The target is an ArsR family transcriptional regulator from Streptosporangiaceae.

Target sequence: MSPSSLHPEIHRLEEAGLLLATAVGRSRVLSIDQTHPVVKPLTEILDYLYGPGVIIAEEFGPVSEIELLLIFGSWAARHNGEPGPPPHDIDVLVVGSAKRADVYAAADRAQVRIGLPVNPVLASRRRWQEASDALIRQIKASPTIDLTPIEAGRKERDP

Starting minibinder: NREAEELAEEIARAAREAEESAESPEEAAERAREITRKYEEKVKDSDNEELRLVPELFSFFIDLAARSDGYRDFSNFQLRV

Predicted structure:
């Protein structure tokens, strides 16, 4: 992070207790006060704008035949408010008939940009709808983050 | 502090609505900044210092995220400066 990226208001935020600072060697490490009630809505918008979901959605965009794209597992749980350690990887469910090679290539591209492993799980539409196996039932009963684009034919914007 | 939470929720909701029609990640971020500046102006005369700082906190993190290459986990954020 270059010094030019720092806002001059860091000291005001620090003095107000919204940012916490500790010395680590020759550096200062800033963190947000996780107990402050503004943290939840702040992290929600930042995840929406800049989170791994944005990167995953972008990298999977060229993959044909994806009908549903979800983050599940511990990532989704942490970002739905369940406490726990930071996730070390990101589990992604890909529903539809996309080719395995295309899905894994997209996951690899996302992993490079995110810096964490992106683990895709492929499921057919029938497997998802019937939910006859334990994994699909577990995903449906757990927090998820839906990355599936709103119907492309309904959007006016140009990629 | 309840006021600050409600303001933060309102800013996040407004920013999300404003960027729903954005055509790129860069446009979405700019719309989020515009919303943040709008709320900064709305609260600039408030007696509540914490309330005035909520939009500044949003602006700081939006700018930080926009300049970062790759992912940051904002639920467990640390920034070395």
């Amino acid at each position: 992070m270059s010094p030019s990226s720092l806002h001059p208001e860091i000291h005001r935020l620090e003095e107000a207790g919204l940012l916490l600072a500790t010395a680590v060697g020759r550096s200062r490490v800033l963190s947000i006060d996780q107990t402050h009630p503004v943290v939840k809505p702040l992290t929600e918008i930042l995840d929406y704008l800049y989170g791994p979901g944005v990167i995953i959605a972008e990298e999977f965009g060229p993959v044909s035949e994806i009908e549903l794209l979800l983050i599940f597992g511990s990532w989704a749980a942490r970002h739905n408010g369940e406490p726990g350690p930071p996730p070390h990887d990101i589990d992604v469910l890909v529903v539809g008939s996309a080719k395995r090679a295309d899905v894994y290539a997209a996951a690899d591209r996302a992993q490079v940009r995110i810096g964490l492993p992106v683990n895709p799980v492929l499921a057919s539409r029938r497997r998802w709808q019937e939910a006859s196996d334990a994994l699909i039932r577990q995903i449906k009963a757990s927090p998820t983050i839906d990355l599936t684009p709103i119907e492309a034919g309904r959007k006016e914007r140009d990629p | 502090n309840r006021e600050a939470e409600e303001l933060a929720e309102e800013i996040a909701r407004a920013a999300r609505e404003a960027e729903e029609s954005a055509e790129s990640p860069e446009e979405a971020a700019e719309r989020a900044r515009e919303i943040t500046r709008k709320y900064e102006e709305k609260v600039k005369d408030s007696d509540n210092e914490e309330l005035r700082l909520v939009p500044e906190l949003f602006s700081f993190f939006i700018d930080l995220a926009a300049r970062s290459d790759g992912y940051r986990d904002f639920s467990n954020f640390q920034l070395r400066v």

Nothing here was measured in an experiment: all structures and effects on binding are computational predictions.

## Trial 1: Leucine at position 8

The swap A8→L ranked lower than the starting design. In the binder's first helix, A8 had rested against the target's V38 and P41. Leucine touched the same residues, but the binder shifted: its A15 moved from the target's I45 to Y48, and its A29 lost the target's Y50. Alanine has only a methyl group for a side chain, and the shift suggests that the larger leucine needed more room than this spot offered.

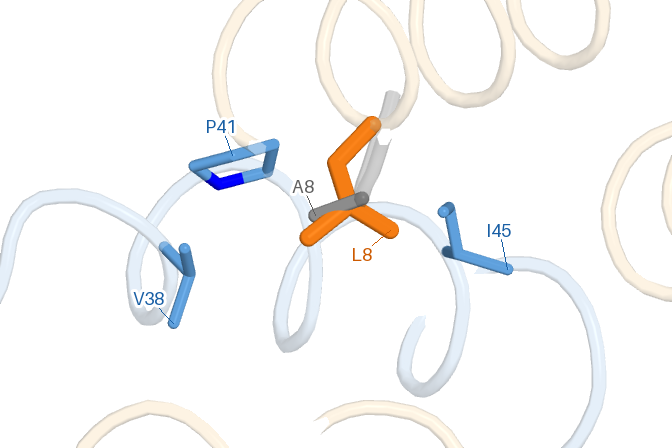
A8→L beside the target's V38, P41 and I45, with the old side chain in gray, the new one in orange and target residues in blue. In every panel, a dashed line is a polar contact in that particular model; the description keeps to bonds found in a majority of the models.

## Trial 2: Proline at position 56

E56→P left the ranking essentially unchanged, and the starting design remained the running best. E56, in the binder's third helix, had formed a salt bridge with the target's R12, whereas proline made no lasting contact with the target. Proline also lacks the backbone NH that helices use for hydrogen bonding, so a penalty would have been reasonable to expect. The result suggests that the salt bridge contributed little.

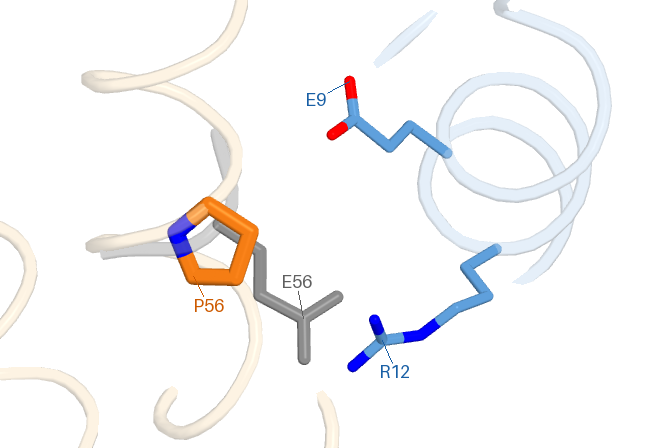
E56→P with the target's E9 and R12.

## Trial 3: Arginine at position 29

A29→R produced a better predicted binder, which became the running best. From the binder's second helix, alanine had touched the target's Y50. Arginine kept that contact and added a hydrogen bond to the backbone of the target's L49, although the binder's F60 lost touch with the target's H7. Arginine can lay its hydrocarbon stem against a ring while its tip donates a hydrogen bond to a backbone carbonyl, and that combination probably explains the gain.

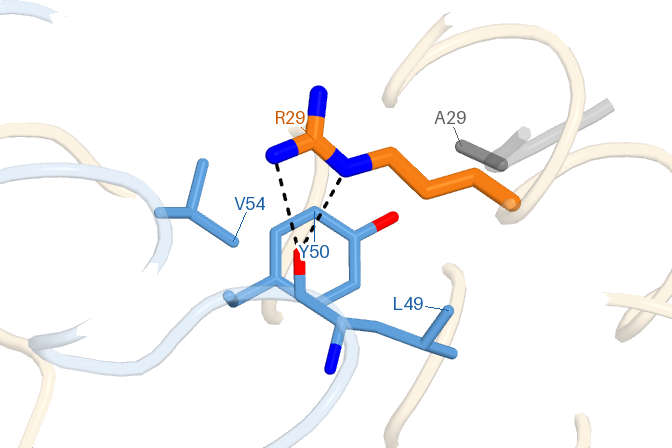
A29→R near the target's L49, Y50 and V54.

## Trial 4: Asparagine at position 19

With E19→N, the design ranked about level with the running best, and the swap was not kept. The glutamate, in the binder's first helix, had lain against the target's Y48 and L49. The shorter, neutral asparagine reached Y48 but not L49. Neither the negative charge nor the extra reach seemed to matter much here.

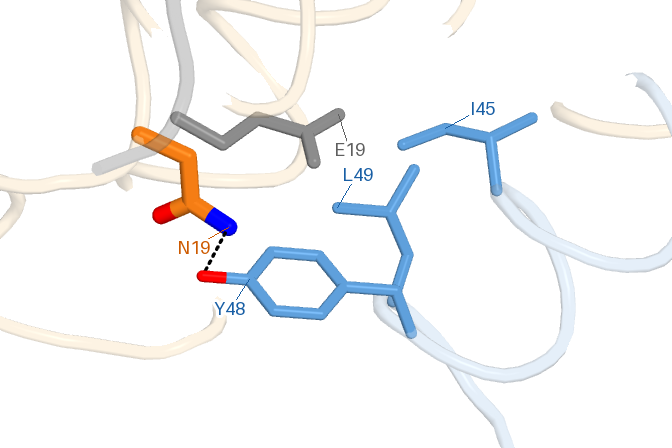
E19→N alongside the target's I45, Y48 and L49.

## Trial 5: Methionine at position 72

R72→M was computed to be roughly neutral, so the running best stood. From the loop after the binder's third helix, R72 had hydrogen-bonded to the backbone of the target's Y50 and touched its I55. Methionine held neither contact, while a salt bridge appeared elsewhere between the binder's R16 and the target's E44. The changes may have offset each other, or the arginine's contacts may simply have been worth little.

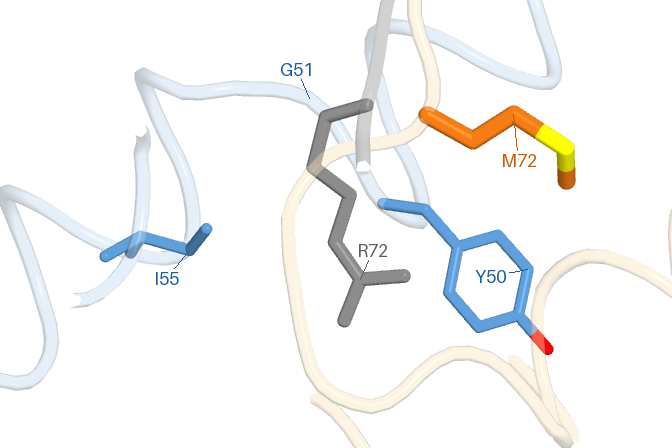
R72→M with the target's Y50, G51 and I55.

## Trial 6: Asparagine at position 74

F74→N gave a poorer predicted binder and was discarded. In the same binder loop, F74 had pressed its ring against the target's L46 and Y50. Asparagine only grazed the target's T43, and farther along the binder, F77 came away from the target's L30 and S31. A small polar amide is a poor substitute for a ring on a hydrophobic surface, and losing that cover may have loosened the neighboring stretch too.

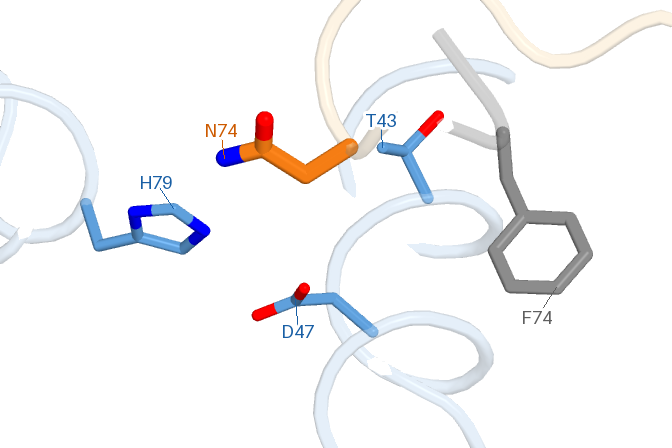
F74→N with the target's T43, D47 and H79, the old binder superimposed on the new pose.

## Trial 7: Tyrosine at position 74

F74→Y ranked neither clearly higher nor clearly lower, and the running best kept its phenylalanine. Tyrosine held on to the target's L46, though not to Y50, and its hydroxyl found no hydrogen-bond partner on the target. Set beside the asparagine result, this suggests that covering L46 with a nonpolar surface was the more important job of this binder position.

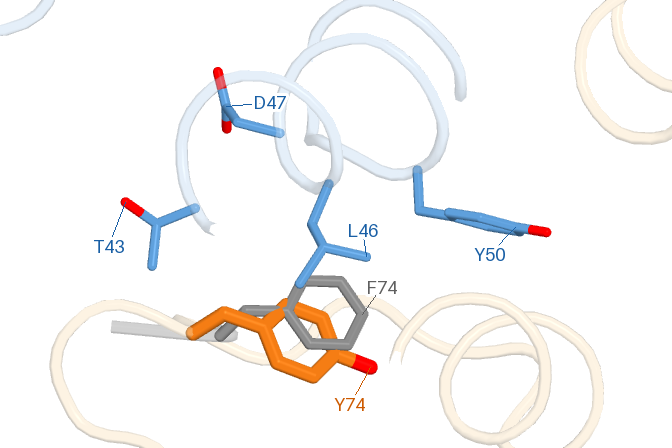
F74→Y among the target's T43, L46, D47 and Y50.

## Trial 8: Lysine at position 56

The charge reversal E56→K made no real difference to the ranking and was not carried forward. Where the binder's glutamate had paired with the target's R12, lysine formed a salt bridge with the target's E9, while sitting close to the like charge of R12. With both an acid and a base in reach, either charge could find a partner. Since proline had also been tolerated, neither pairing looked essential.

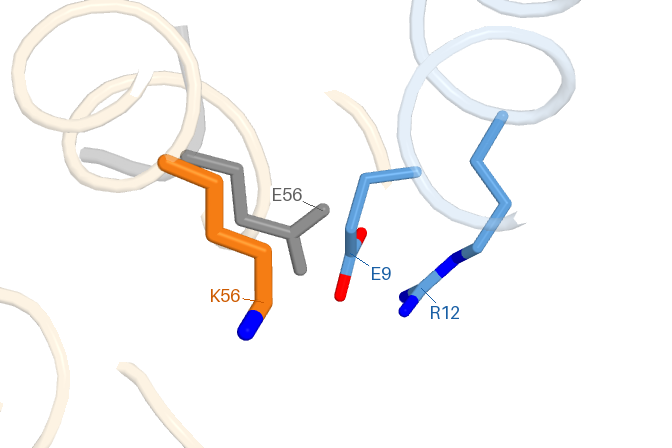
E56→K next to the target's E9 and R12.

## Trial 9: Isoleucine at position 49

E49→I was computed to be unfavorable, leaving the running best in place. Neither side chain at this position in the binder's third helix stayed in contact with the target, and no contacts changed elsewhere, so the interface does not explain the result. One possibility is that the branched, hydrophobic isoleucine suited the binder's own helix less well than glutamate.

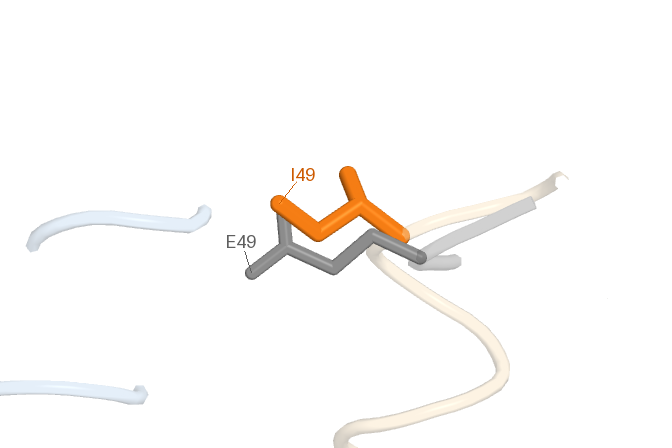
E49→I, with the old binder superimposed on the new pose and no target residue near enough to show.

## Trial 10: Glycine at position 53

L53→G ranked below the running best. Leucine had reached from the binder's third helix to the target's L13 and L18, while glycine merely brushed those residues and A16. Contacts along the binder's first helix changed as well, with E9 and A12 leaving the target's P41. Removing the side chain likely left a hydrophobic patch poorly covered, and glycine's flexibility may also have weakened the helix.

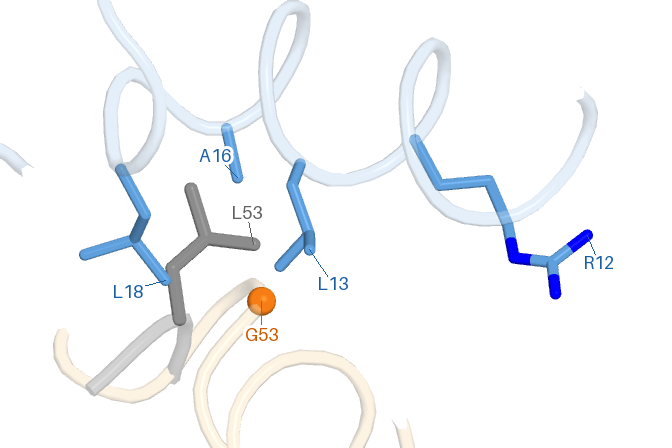
L53→G facing the target's R12, L13, A16 and L18.

## Trial 11: Glycine at position 58

F58→G made a much poorer predicted binder. The phenylalanine, also in the binder's third helix, had nestled against the target's L42 and I45. Glycine retained only a faint contact with L42, and no new contact made up for the loss. The large drop suggests that this ring was an important hydrophobic anchor, although putting glycine in a helix may have added to the cost.

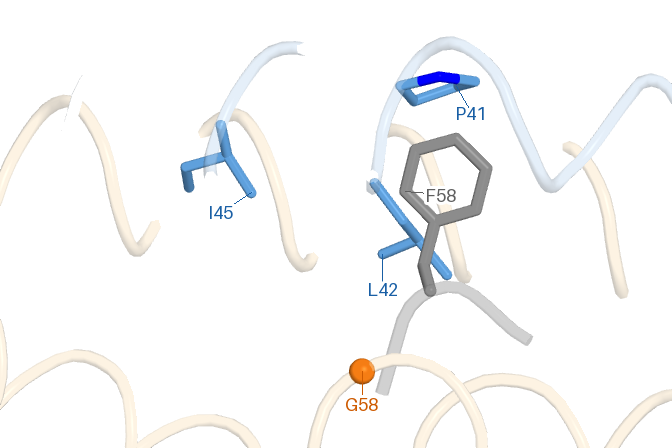
F58→G opposite the target's P41, L42 and I45.

## Trial 12: Serine at position 8

A8→S ranked far lower than the running best. Serine stayed against the target's P41 and even gained a hydrogen bond to the backbone of its P37, but it lost alanine's contact with V38. The binder's E9, A15 and E19 also lost contacts with the target. Serine is only slightly larger than alanine, so bulk alone is an unlikely explanation. This spot appeared to need a nonpolar group as well as a small one.

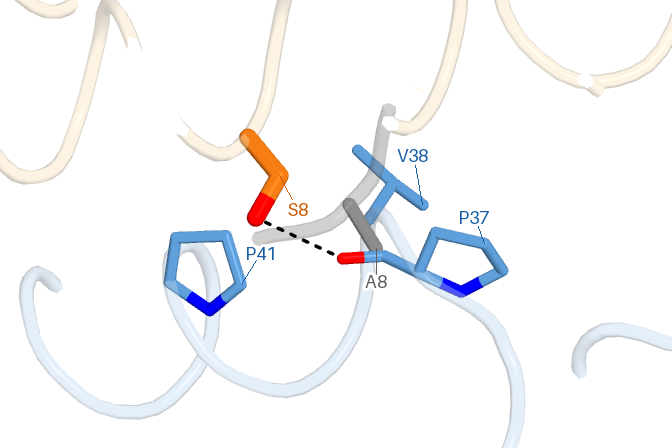
A8→S beside the target's P37, V38 and P41.

## Trial 13: Phenylalanine at position 53

The computed effect of L53→F was unfavorable, and the binder kept its leucine. Phenylalanine lay against the target's R12 and A16 instead of L13 and L18, so it was still at the interface but had left the leucine patch. Both glycine and this larger ring had given up close contact with that patch, which suggests that leucine's size and shape mattered along with its hydrophobicity.

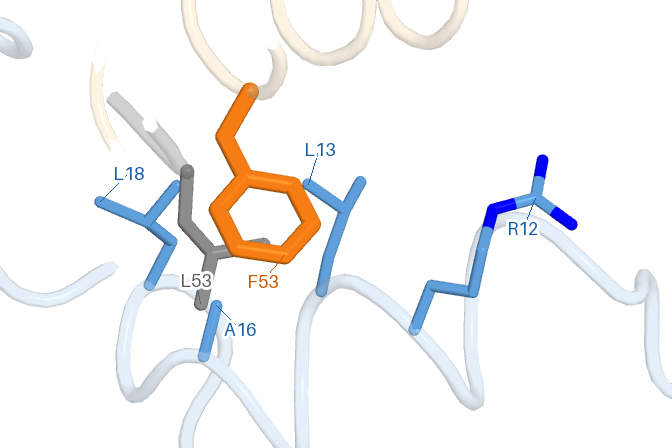
L53→F with the target's R12, L13, A16 and L18.

## Trial 14: Glutamate at position 8

A8→E was computed to be strongly unfavorable. Glutamate touched the target's P37 and P41 but lost the contact alanine had made with V38. Around it, the binder's E5 separated from the target's P37, and its E9 and A12 from P41. The carboxylate found no salt bridge on this nonpolar surface, and its charge and length probably combined to unseat the first helix.

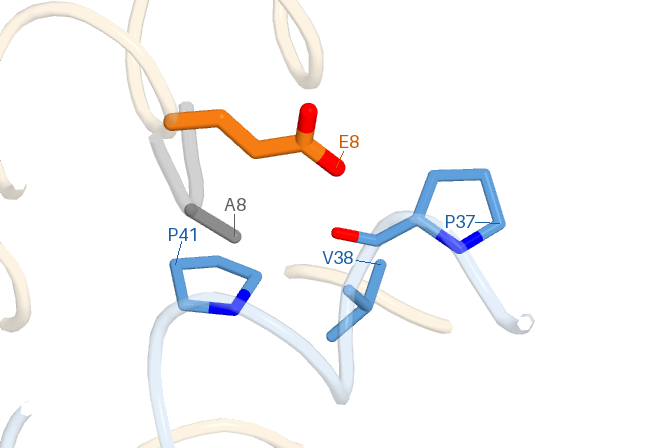
A8→E near the target's P37, V38 and P41, with the old binder overlaid on the new pose.

## Trial 15: Isoleucine at position 72

R72→I yielded a much better predicted binder and joined A29→R in the running best. Isoleucine gave up arginine's hydrogen bond to the backbone of the target's Y50 and its contact with I55, forming no stable contact of its own. Elsewhere, the binder's R16 paired with the target's E44 and its L57 reached the target's L18, while its R29 came near the like-charged target residue R113.

These contacts do not account for so large a gain, since methionine had shed the same interactions and gained the same salt bridge without benefit. Isoleucine branches close to the backbone and may have restrained the loop in a useful shape, but that is conjecture.

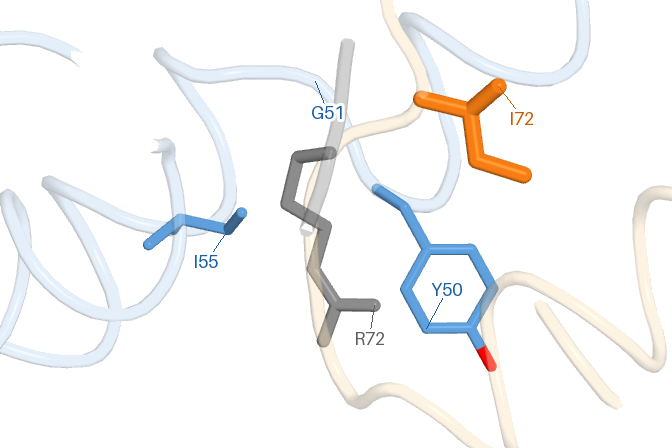
R72→I near the target's Y50, G51 and I55.

## Trial 16: Lysine at position 8

With A8→K, the design ranked far below the running best. The variant could not be placed reliably on the target, so its contacts could not be interpreted. A long, charged side chain plausibly fitted badly where alanine had met the target's V38 and P41, in keeping with the leucine, serine and glutamate results.

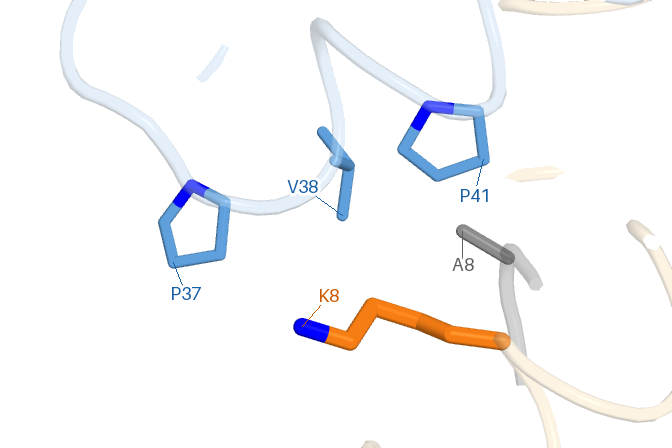
A8→K with the target's P37, V38 and P41, the variant superimposed on the earlier design's pose.

## Trial 17: Leucine at position 74

F74→L ranked higher than the running best and was kept. In the design carrying R72→I, the binder's F74 had sat among the target's I32, L42, T43 and L46, with a backbone hydrogen bond to Q34. Leucine preserved all of this except the I32 contact. Nearby, the binder's Y71, I72 and F77 gained contacts with the target's G51, L46 and L30, respectively, while the salt bridge from binder R16 to target E44 disappeared.

Unlike asparagine, leucine kept L46 covered, and being smaller than phenylalanine or tyrosine, it may have let the loop settle closer. Those other swaps were made before R72→I, however, so the comparison is imperfect.

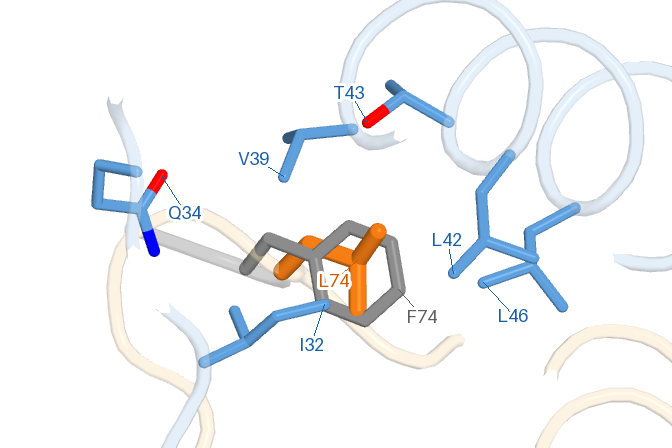
F74→L among the target's I32, Q34, V39, L42, T43 and L46.

## The final design

The best design overall carried A29→R/R72→I/F74→L. It was a far better predicted binder than the starting design, and its interface was modeled with confidence.

Final sequence: NREAEELAEEIARAAREAEESAESPEEARERAREITRKYEEKVKDSDNEELRLVPELFSFFIDLAARSDGYIDLSNFQLRV

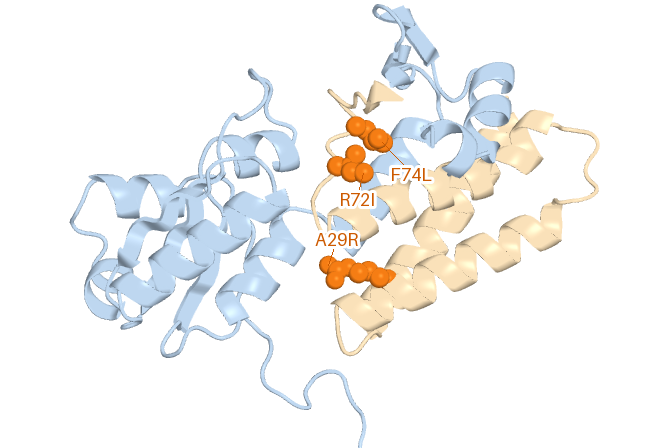
The whole final complex, with the target in pale blue, the binder in pale orange and the side chains that differ from the start as orange spheres.

## What this target wants from a binder

The predictions favor well-fitted hydrophobic side chains, particularly along the target helix that runs from V38 to Y50. On the binder, that means alanine at position 8 against the target's V38 and P41, phenylalanine at 58 against L42 and I45, and leucine at 53 near L13. Binder residues L57, F60 and F61 extended this nonpolar surface, and L79 and V81 formed backbone hydrogen bonds with the target's strand at L30 and R28, though none of these was varied.

Arginine is favored at binder position 29, where it bonded to the backbone of the target's L49 and, in the final model, formed a salt bridge with the target's E58. In the binder's loop, the predictions favor leucine at 74 and isoleucine at 72, which together covered the target's L46 in the final design. Binder positions 19 and 56 tolerated the swaps tried, so their charges look like a low priority.

The predictions argue against larger, polar or charged side chains at binder position 8, glycine at 53 or 58, phenylalanine at 53, asparagine at 74 and, for less clear reasons, isoleucine at 49. They also caution against accepting an extra hydrogen bond at the cost of a snug nonpolar fit.